A proline stands in the middle of a loop on the chemotaxis protein CheW from Solimonas, with a valine on one side and a glycine on the other. This loop, together with nonpolar side chains from nearby strands and a few charged residues, forms the site addressed here by a helical minibinder of 64 residues.

The target sequence is: MSALARKTDGEFARWVCFGLGSQEYGLPILQVHEVLRPLPIEPVPGAPDIVPGVVNLRGQVVTVIDLRRYLVLPVTPIGTETRIVVVEHDGETFGLLVDRIGEVSKIALNAIKPVPTLHRQGNRYGFAGVVGRGAVLLTLLDVDALFAAMPR

The starting binder is: MLTFFQALEIAGEVSREEAKSEEQFRENIRYVLRAFAEEGWDEVVKNYTAEELREKAKELIKKL

Predicted complex (target, then binder):
């Protein structure tokens, strides 16, 4: 009898991919509640620059985080491809403003490479890793890590 | 001590609880957020517990 047990190693995880400027990012599909076209954003006077405001999602106030500003990336006006990726952290719901939504990618866990030690954004924001997809490098994020690095 | 995000959540919760319509909810949240900003977000998160801030938001809405 072989020792072949059902293996959990080498499994795949699915990632919701999205764009910020010319770069590609991903969040675990299990961390994404839904993806929305931009709702009207109510400005929050005096808020940090990374918070353009709040949206009313079916009667719930959801704080919007502009990932381009948070990650210090180029910022362009909201356009037809702009999306809000709804996530949860510590029991609170947030909307992540992204430039475009991409495909859901199935990625082998063993294909994920660590973020290089000298990558300052990776160290600062706790990027989970990177993976090559043809000519494109996909940077993998984790919601809890992103919020742990945010101002209180 | 609160965080900025917790203060926003409280404003939203109270604004919804005190509203009879979506129009009233939008009016409530806009008014409450402006009032908190006028006091200063650093002061709001530092000076109030969650319960105190909820009470403050309710009082603000009553004046609306």
């Amino acid at each position: 009898m072989s020792a072949l047990a059902r293996k959990t190693d080498g499994e795949f995880a699915r990632w919701v991919c999205f764009g910020l400027g010319s770069q590609e990012y991903g969040l675990p599909i299990l961390q994404v509640h839904e993806v929305l076209r931009p709702l009207p954003i109510e400005p929050v006077p005096g808020a940090p620059d990374i918070v353009p405001g709040v949206v009313n999602l079916r009667g719930q106030v959801v704080t919007v985080i502009d990932l381009r500003r948070y990650l210090v990336l180029p910022v362009t006006p909201i356009g037809t491809e702009t999306r809000i990726v709804v996530v949860e952290h510590d029991g609170e719901t947030f909307g992540l403003l992204v430039d475009r939504i991409g495909e859901v990618s199935k990625i082998a866990l063993n294909a994920i490479k660590p973020v290089p030690t000298l990558h300052r954004q990776g160290n600062r924001y706790g990027f989970a890793g990177v993976v090559g997809r043809g000519a494109v490098l996909l940077t993998l994020l984790d919601v809890d890590a992103l919020f742990a690095a945010m101002p209180r | 001590m609160l965080t900025f995000f917790q203060a926003l959540e409280i404003a939203g919760e109270v604004s919804r609880e005190e509203a009879k319509s979506e129009e009233q909810f939008r009016e409530n949240i806009r008014y409450v957020l402006r009032a908190f900003a006028e006091e200063g977000w650093d002061e709001v998160v530092k000076n109030y517990t969650a319960e105190e801030l909820r009470e403050k938001a309710k009082e603000l809405i009553k004046k609306l």

All structures here are computed, and each effect described rests on a prediction model's rating of the interface, with nothing measured.

At the start, the binder's first helix lays Phe4, Phe5 and Leu8 against nonpolar parts of the target. Its second helix reaches the target's Asn56, Val61, Glu42 and Pro45, and Trp41 of its third helix lies along the proline's loop. Each candidate is made from the running best and compared with it.

### Candidate 1: Arg30Tyr

The binder's Arg30, in the second helix, rests against the target's Glu42 and forms a salt bridge with it. With tyrosine in its place, the predicted effect is strongly negative. The model cannot place this binder with confidence, so the new ring has no contacts to interpret. Losing the charge pair is a likely cause, perhaps compounded by a rigid ring where a flexible chain had been.

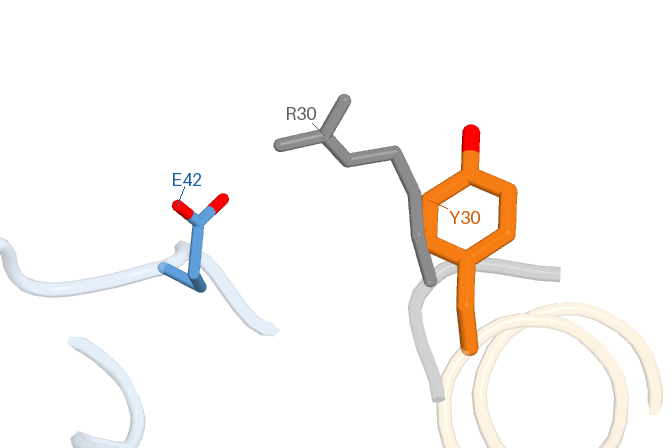
Arg30Tyr near the target's Glu42, with the old side chain in gray, the new one in orange and target residues in blue. Dashes in these pictures mark polar contacts in a single prediction; the text follows the consensus of the predictions, so the two can differ.

### Candidate 2: Ala37Glu

Ala37, further along the same helix, sets its methyl group against the target's Pro45. Swapping it for glutamate has a negative predicted effect. Glu37 still meets the proline, while the binder's Leu33 gains contact with the target's Val44 and its Phe4 loses the target's Val51. These shifts suggest that the longer, charged side chain alters how the binder sits on the loop.

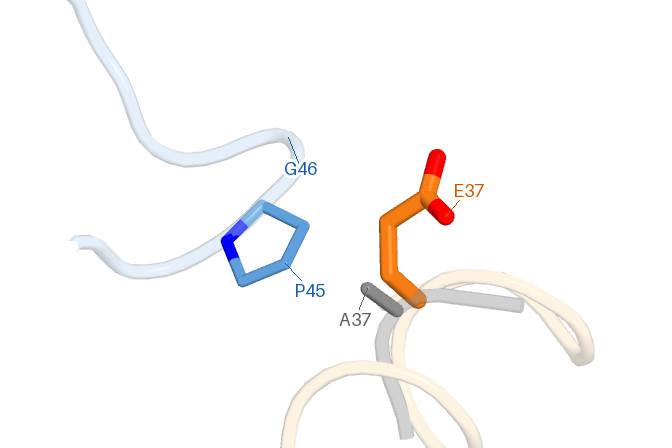
Ala37Glu beside the target's Pro45 and Gly46.

### Candidate 3: Gln6Glu, Glu9Arg and Ala57Leu

In the binder's first helix, Gln6 grazes the target's Glu92, and Glu9 lies against it, like charge beside like charge. Ala57, in the fourth helix, has no regular contact with the target. Together the three swaps have a negative predicted effect.

Arg9 forms a salt bridge with Glu92, while Glu6 and Leu57 stay clear of the target. The binder's Leu8 picks up the target's Val54, and its Phe25 loses the target's Asn56. A new salt bridge does not guarantee a better design, though this candidate cannot show which swap is responsible.

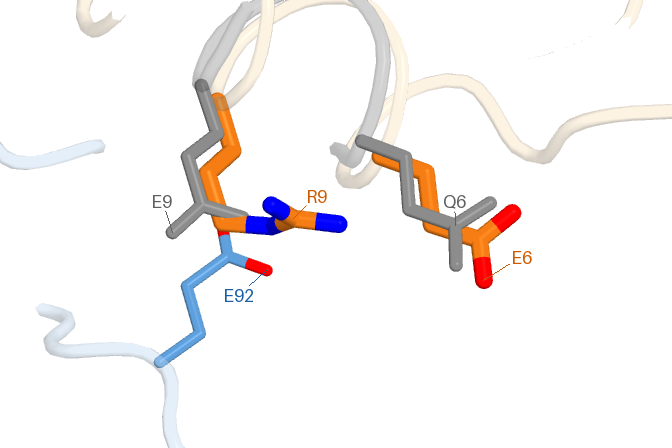
Glu9Arg and Gln6Glu near the target's Glu92.

### Candidate 4: Ala37Met

Methionine now replaces the binder's alanine next to the target's Pro45, adding length without charge. The predicted effect is negative. Met37 keeps the proline contact and adds no other. Since charged and nonpolar replacements both fall short, size is the likelier problem: a small residue may let the helix approach the loop closely.

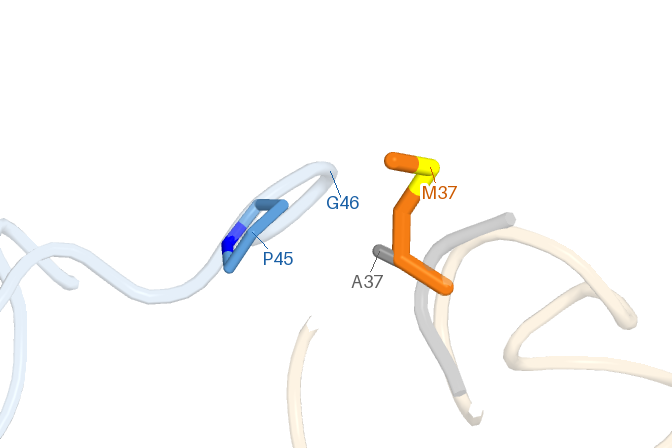
Ala37Met with the target's Pro45 and Gly46.

### Candidate 5: Glu9Lys

This single swap reverses the charge of the binder's Glu9, which lies against the target's Glu92. Its predicted effect is positive, and the candidate becomes the running best. Lys9 also lies against Glu92, although no salt bridge appears. The gain probably comes from replacing repulsion with attraction, which can act without the charged groups pairing directly.

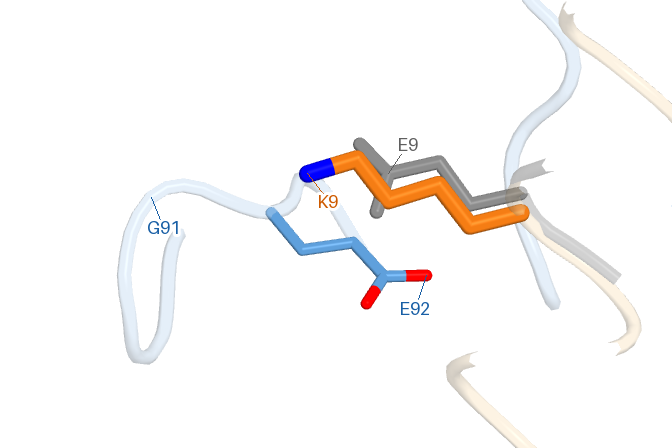
Glu9Lys near the target's Gly91 and Glu92.

### Candidate 6: Arg30Leu

Leucine takes the place of the binder's Arg30, the salt-bridge partner of the target's Glu42. The result is a negative predicted effect. Shorter and uncharged, Leu30 only brushes the glutamate. Taken with the tyrosine result, this suggests that the position needs arginine's charge and reach, which nonpolar bulk does not replace.

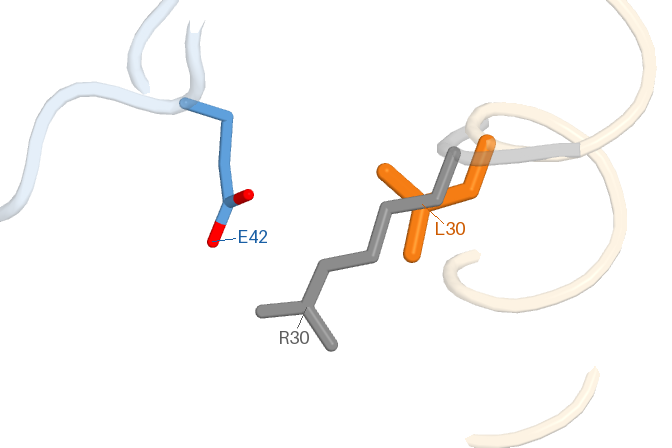
Arg30Leu opposite the target's Glu42.

### Candidate 7: Trp41Tyr

The binder's Trp41 covers the target's Val44 and Gly46 and forms a hydrogen bond to the backbone of Pro45. For tyrosine, the predicted effect is negative and large. Tyr41 retains Val44 but loses both the glycine contact and the hydrogen bond. Tryptophan's indole combines a broad face with an NH donor, and tyrosine's smaller ring and differently placed hydroxyl apparently reproduce neither.

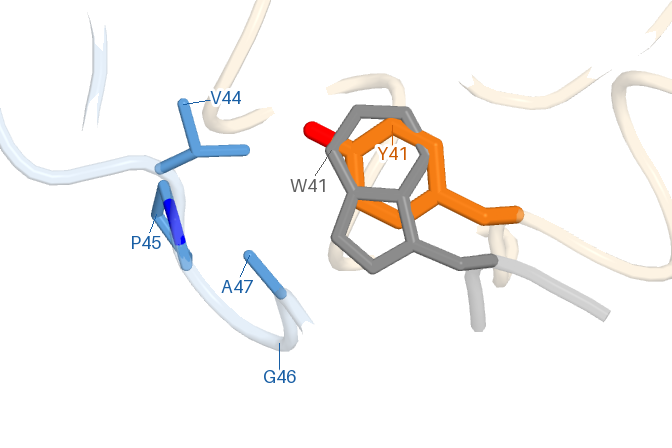
Trp41Tyr along the target's loop from Val44 to Ala47.

### Candidate 8: Thr3Arg, Arg16Ile and Leu33Ile

The binder's Thr3, in its opening loop, touches the target's Arg152. Arg16, in the first helix, rests on the target's Gly59, and Leu33, in the second, skims Pro43, Val44, Pro45 and Val54. The predicted effect of the set is negative.

Arg3 has no lasting contact, Ile16 meets Gly59 and Gln60, and Ile33 settles against Val44. The binder's Met1 gains the target's Pro48 and Ile50, while its Phe5 loses Ile65. Repulsion between Arg3 and the target's Arg152 is plausible, but the swaps cannot be judged separately.

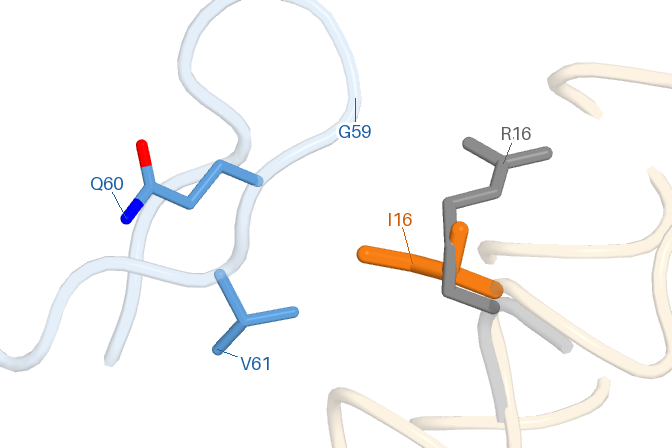
Arg16Ile with the target's Gly59, Gln60 and Val61.

### Candidate 9: Ile29Leu

Ile29, in the binder's second helix, touches the target's Val61 in the starting design but has no consistent contact in the running best. Changing it to leucine gives a positive predicted effect, and the swap is carried forward. Leu29 lightly touches the target's Val54 and Val61, too little to explain much. Leucine branches further from the backbone and favors helices more than isoleucine does, and either property might help.

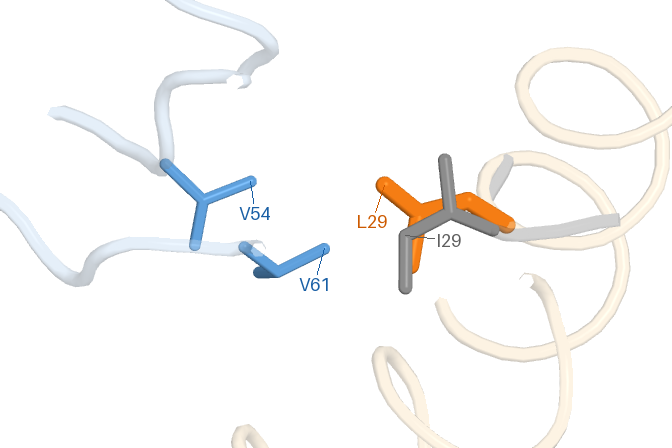
Ile29Leu facing the target's Val54 and Val61.

### Candidate 10: Arg16Asn

In the running best, the binder's Arg16 lies on the target's Gly59 and forms a hydrogen bond to its backbone. Asparagine here has a negative predicted effect. Asn16 makes only a glancing contact with Gly59, the hydrogen bond is gone, and the binder's Phe5 loses the target's Phe147. Asparagine can donate hydrogen bonds, but it is probably too short to do so here.

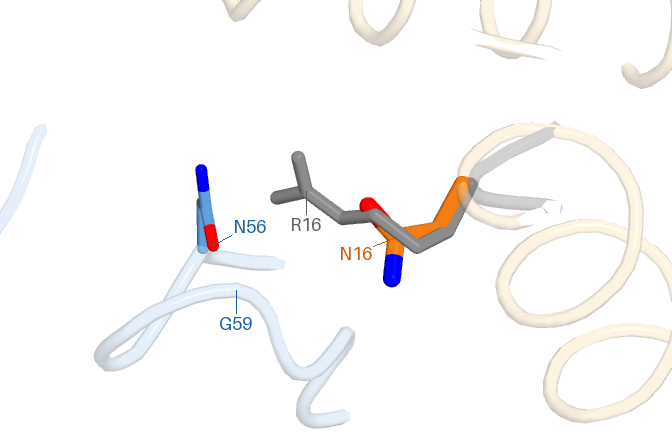
Arg16Asn near the target's Asn56 and Gly59.

### Candidate 11: Tyr31Glu, Leu33Phe and Phe36Trp

All three swaps fall in the binder's second helix. Tyr31 and Phe36 have no persistent target contacts, and Leu33 just skims the target's Pro43, Val44 and Pro45. The predicted effect is positive, and all three enter the running best.

Phe33 sits against the target's Val44 and Val54, while Glu31 and Trp36 remain out of contact. A larger ring filling the space between loop and strand is an appealing explanation. No candidate isolates it, however, and the other swaps could act through the binder's own fold.

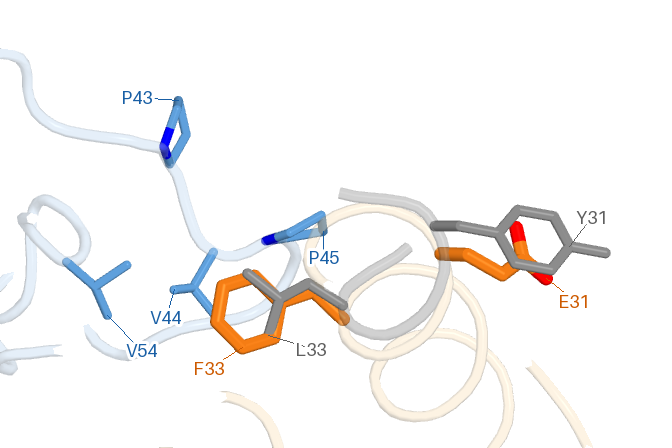
Leu33Phe and Tyr31Glu, with the target's Pro43, Val44, Pro45 and Val54.

### Candidate 12: Trp41Ile

Isoleucine replaces the binder's tryptophan, which spans the target's Val44 and Gly46 and bonds to the Pro45 backbone. A large negative effect is predicted. The model finds no reliable arrangement for the complex, leaving the new contacts unknown. Isoleucine has neither a flat ring nor a side-chain donor, so nonpolar character alone seems insufficient.

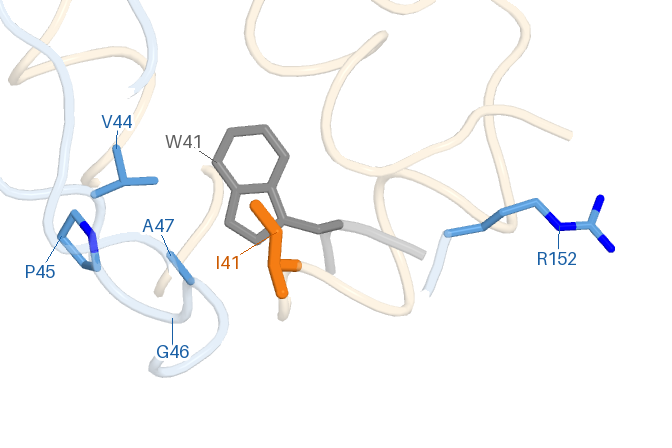
Trp41Ile with the target's Val44 to Ala47 and Arg152.

### Candidate 13: Thr3Ser

The binder's Thr3 now only brushes the target's Arg152, and serine removes its methyl group while keeping a hydroxyl. The predicted effect is neutral, so the running best keeps threonine. Ser3 makes the same faint contact, suggesting that the methyl contributes little at this edge of the interface.

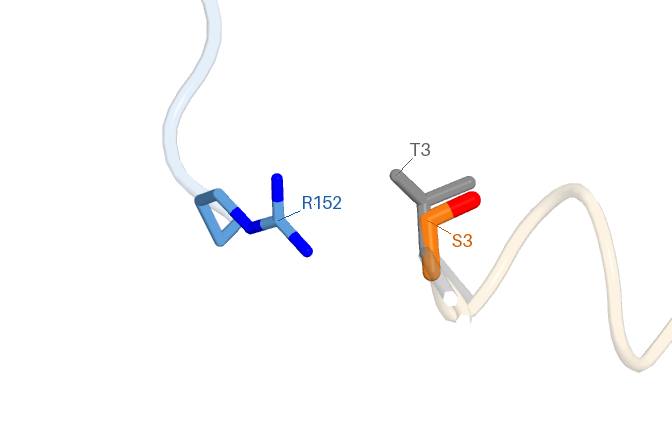
Thr3Ser beside the target's Arg152.

### Candidate 14: Trp41Phe

Phenylalanine keeps an aromatic ring where the binder's Trp41 meets the target's Val44, Gly46 and Pro45 backbone. The predicted effect is strongly negative. Phe41 holds only Val44, and the binder's Phe4 loses its own contact with that valine. As with tyrosine, a single ring appears unable to cover the loop, and this one offers no hydrogen bond donor.

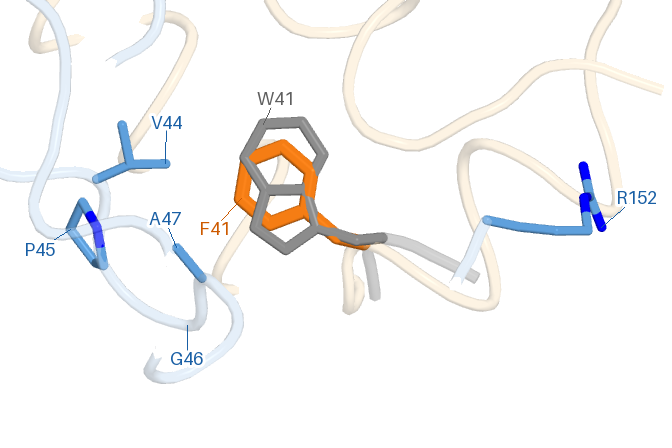
Trp41Phe with the target's Val44 to Ala47 and Arg152.

### Candidate 15: Leu8Met

Leu8, in the binder's first helix, touches both the target's loop at Val44 and a strand at Thr63. With methionine, similar in size but unbranched, the predicted effect is markedly negative. Met8 keeps Val44 and loses Thr63. The binder's Phe4 also parts from Val44, and its Phe25 from the target's Asn56. Leucine's forked tip may fit between the two surfaces in a way that helps seat the rest of the binder.

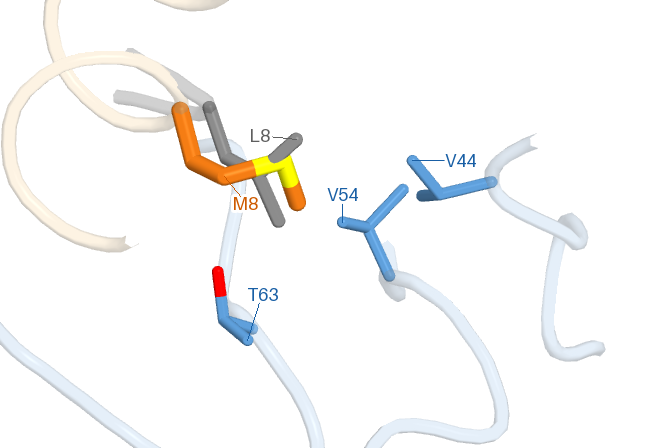
Leu8Met among the target's Val44, Val54 and Thr63.

### Candidate 16: Lys9Ala

The binder's Lys9, lying against the target's Glu92, is trimmed to alanine. The predicted effect is negative. Ala9 scarcely reaches the glutamate. Because alanine is also free of the original repulsion, lysine seems to add something of its own through its charge, its length or both.

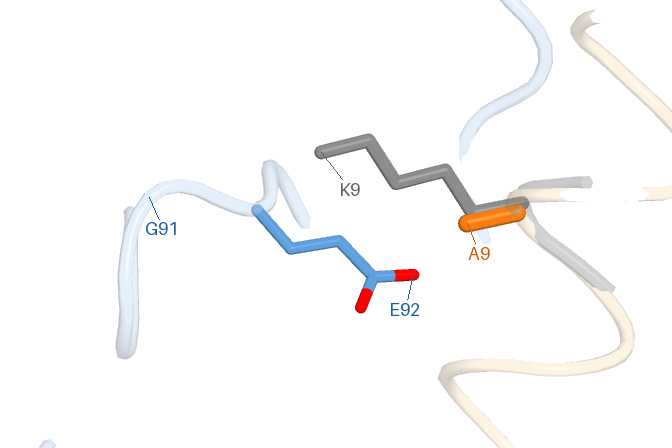
Lys9Ala near the target's Gly91 and Glu92.

### Candidate 17: Lys9Arg

Arginine replaces the binder's lysine beside the target's Glu92, preserving the charge. This swap is neutral in its predicted effect, and lysine stays. Arg9 lies against Glu92 and forms a salt bridge with no evident advantage, so a long, positive side chain seems to matter more than exact pairing. The result also suggests that candidate 3 suffered from its other swaps, although the surrounding design differs.

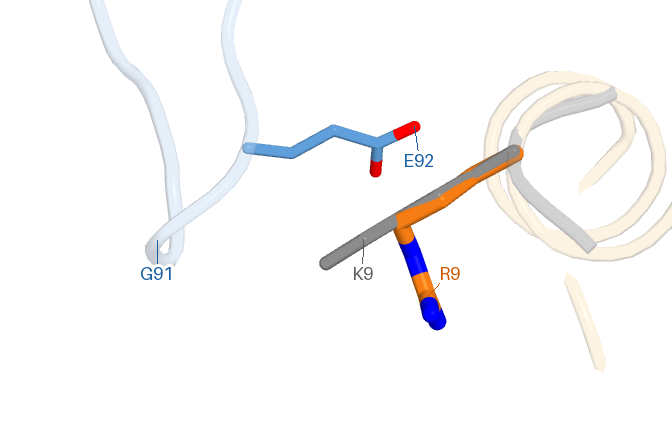
Lys9Arg near the target's Gly91 and Glu92.

### Candidate 18: Trp41Lys

Lysine brings a flexible chain and a charged donor to the place where the binder's Trp41 covers the target's Val44 and Gly46 and bonds to Pro45. Its predicted effect is large and negative. Lys41 merely grazes Gly46. The binder's Phe33 gains Pro45, but its Phe5 loses the target's Phe147 and its Arg16 loses the hydrogen bond to Gly59. All four replacements point to one inference: the loop suits a broad ring and a well-placed donor together.

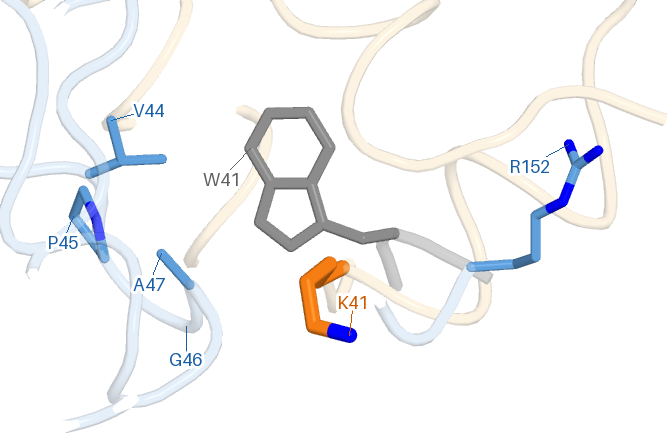
Trp41Lys with the target's Val44 to Ala47 and Arg152.

### The resulting design

The overall best is candidate 11, which carries Glu9Lys, Ile29Leu, Tyr31Glu, Leu33Phe and Phe36Trp. Its interface is modelled with confidence, and the combined predicted effect relative to the start is strongly positive.

Its sequence is: MLTFFQALKIAGEVSREEAKSEEQFRENLREVFRAWAEEGWDEVVKNYTAEELREKAKELIKKL

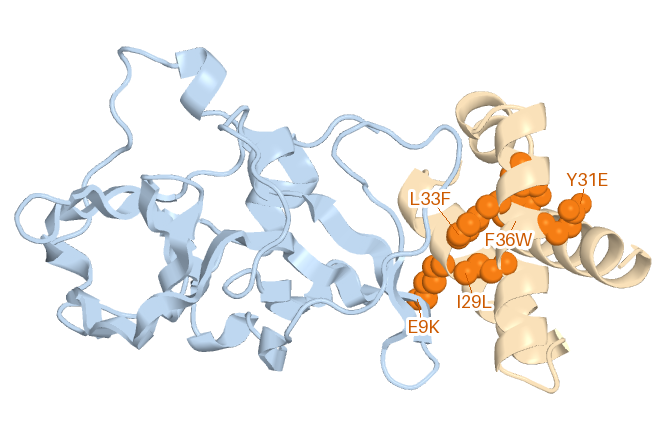
The whole final complex, with the target in pale blue, the binder in pale orange and side chains that differ from the start as orange spheres.

### What CheW wants from a binder

The predictions favor a closely fitted nonpolar center. Tryptophan at binder position 41 covers the target's loop and bonds to the Pro45 backbone, leucine at 8 spans Val44 and Thr63, and a small alanine at 37 sits against Pro45. Leucine is preferred to isoleucine at 29, near the target's Val61. Phenylalanine at 33 meets Val44 and Val54, though its benefit is seen only alongside other swaps. The binder's Phe4, Phe5 and Phe25 add further packing and its Glu22 bonds to the target's Asn56, but none of these is varied.

Around this center, the predictions favor long, positive side chains on the binder: arginine at 30 for the target's Glu42, lysine or arginine at 9 for Glu92, and arginine at 16 for the Gly59 backbone. They argue against an acid facing Glu92, shorter or uncharged residues at these three positions, and longer side chains at 37. Even conservative swaps deserve caution at 8 and 41, where every alternative tried carries a large predicted cost.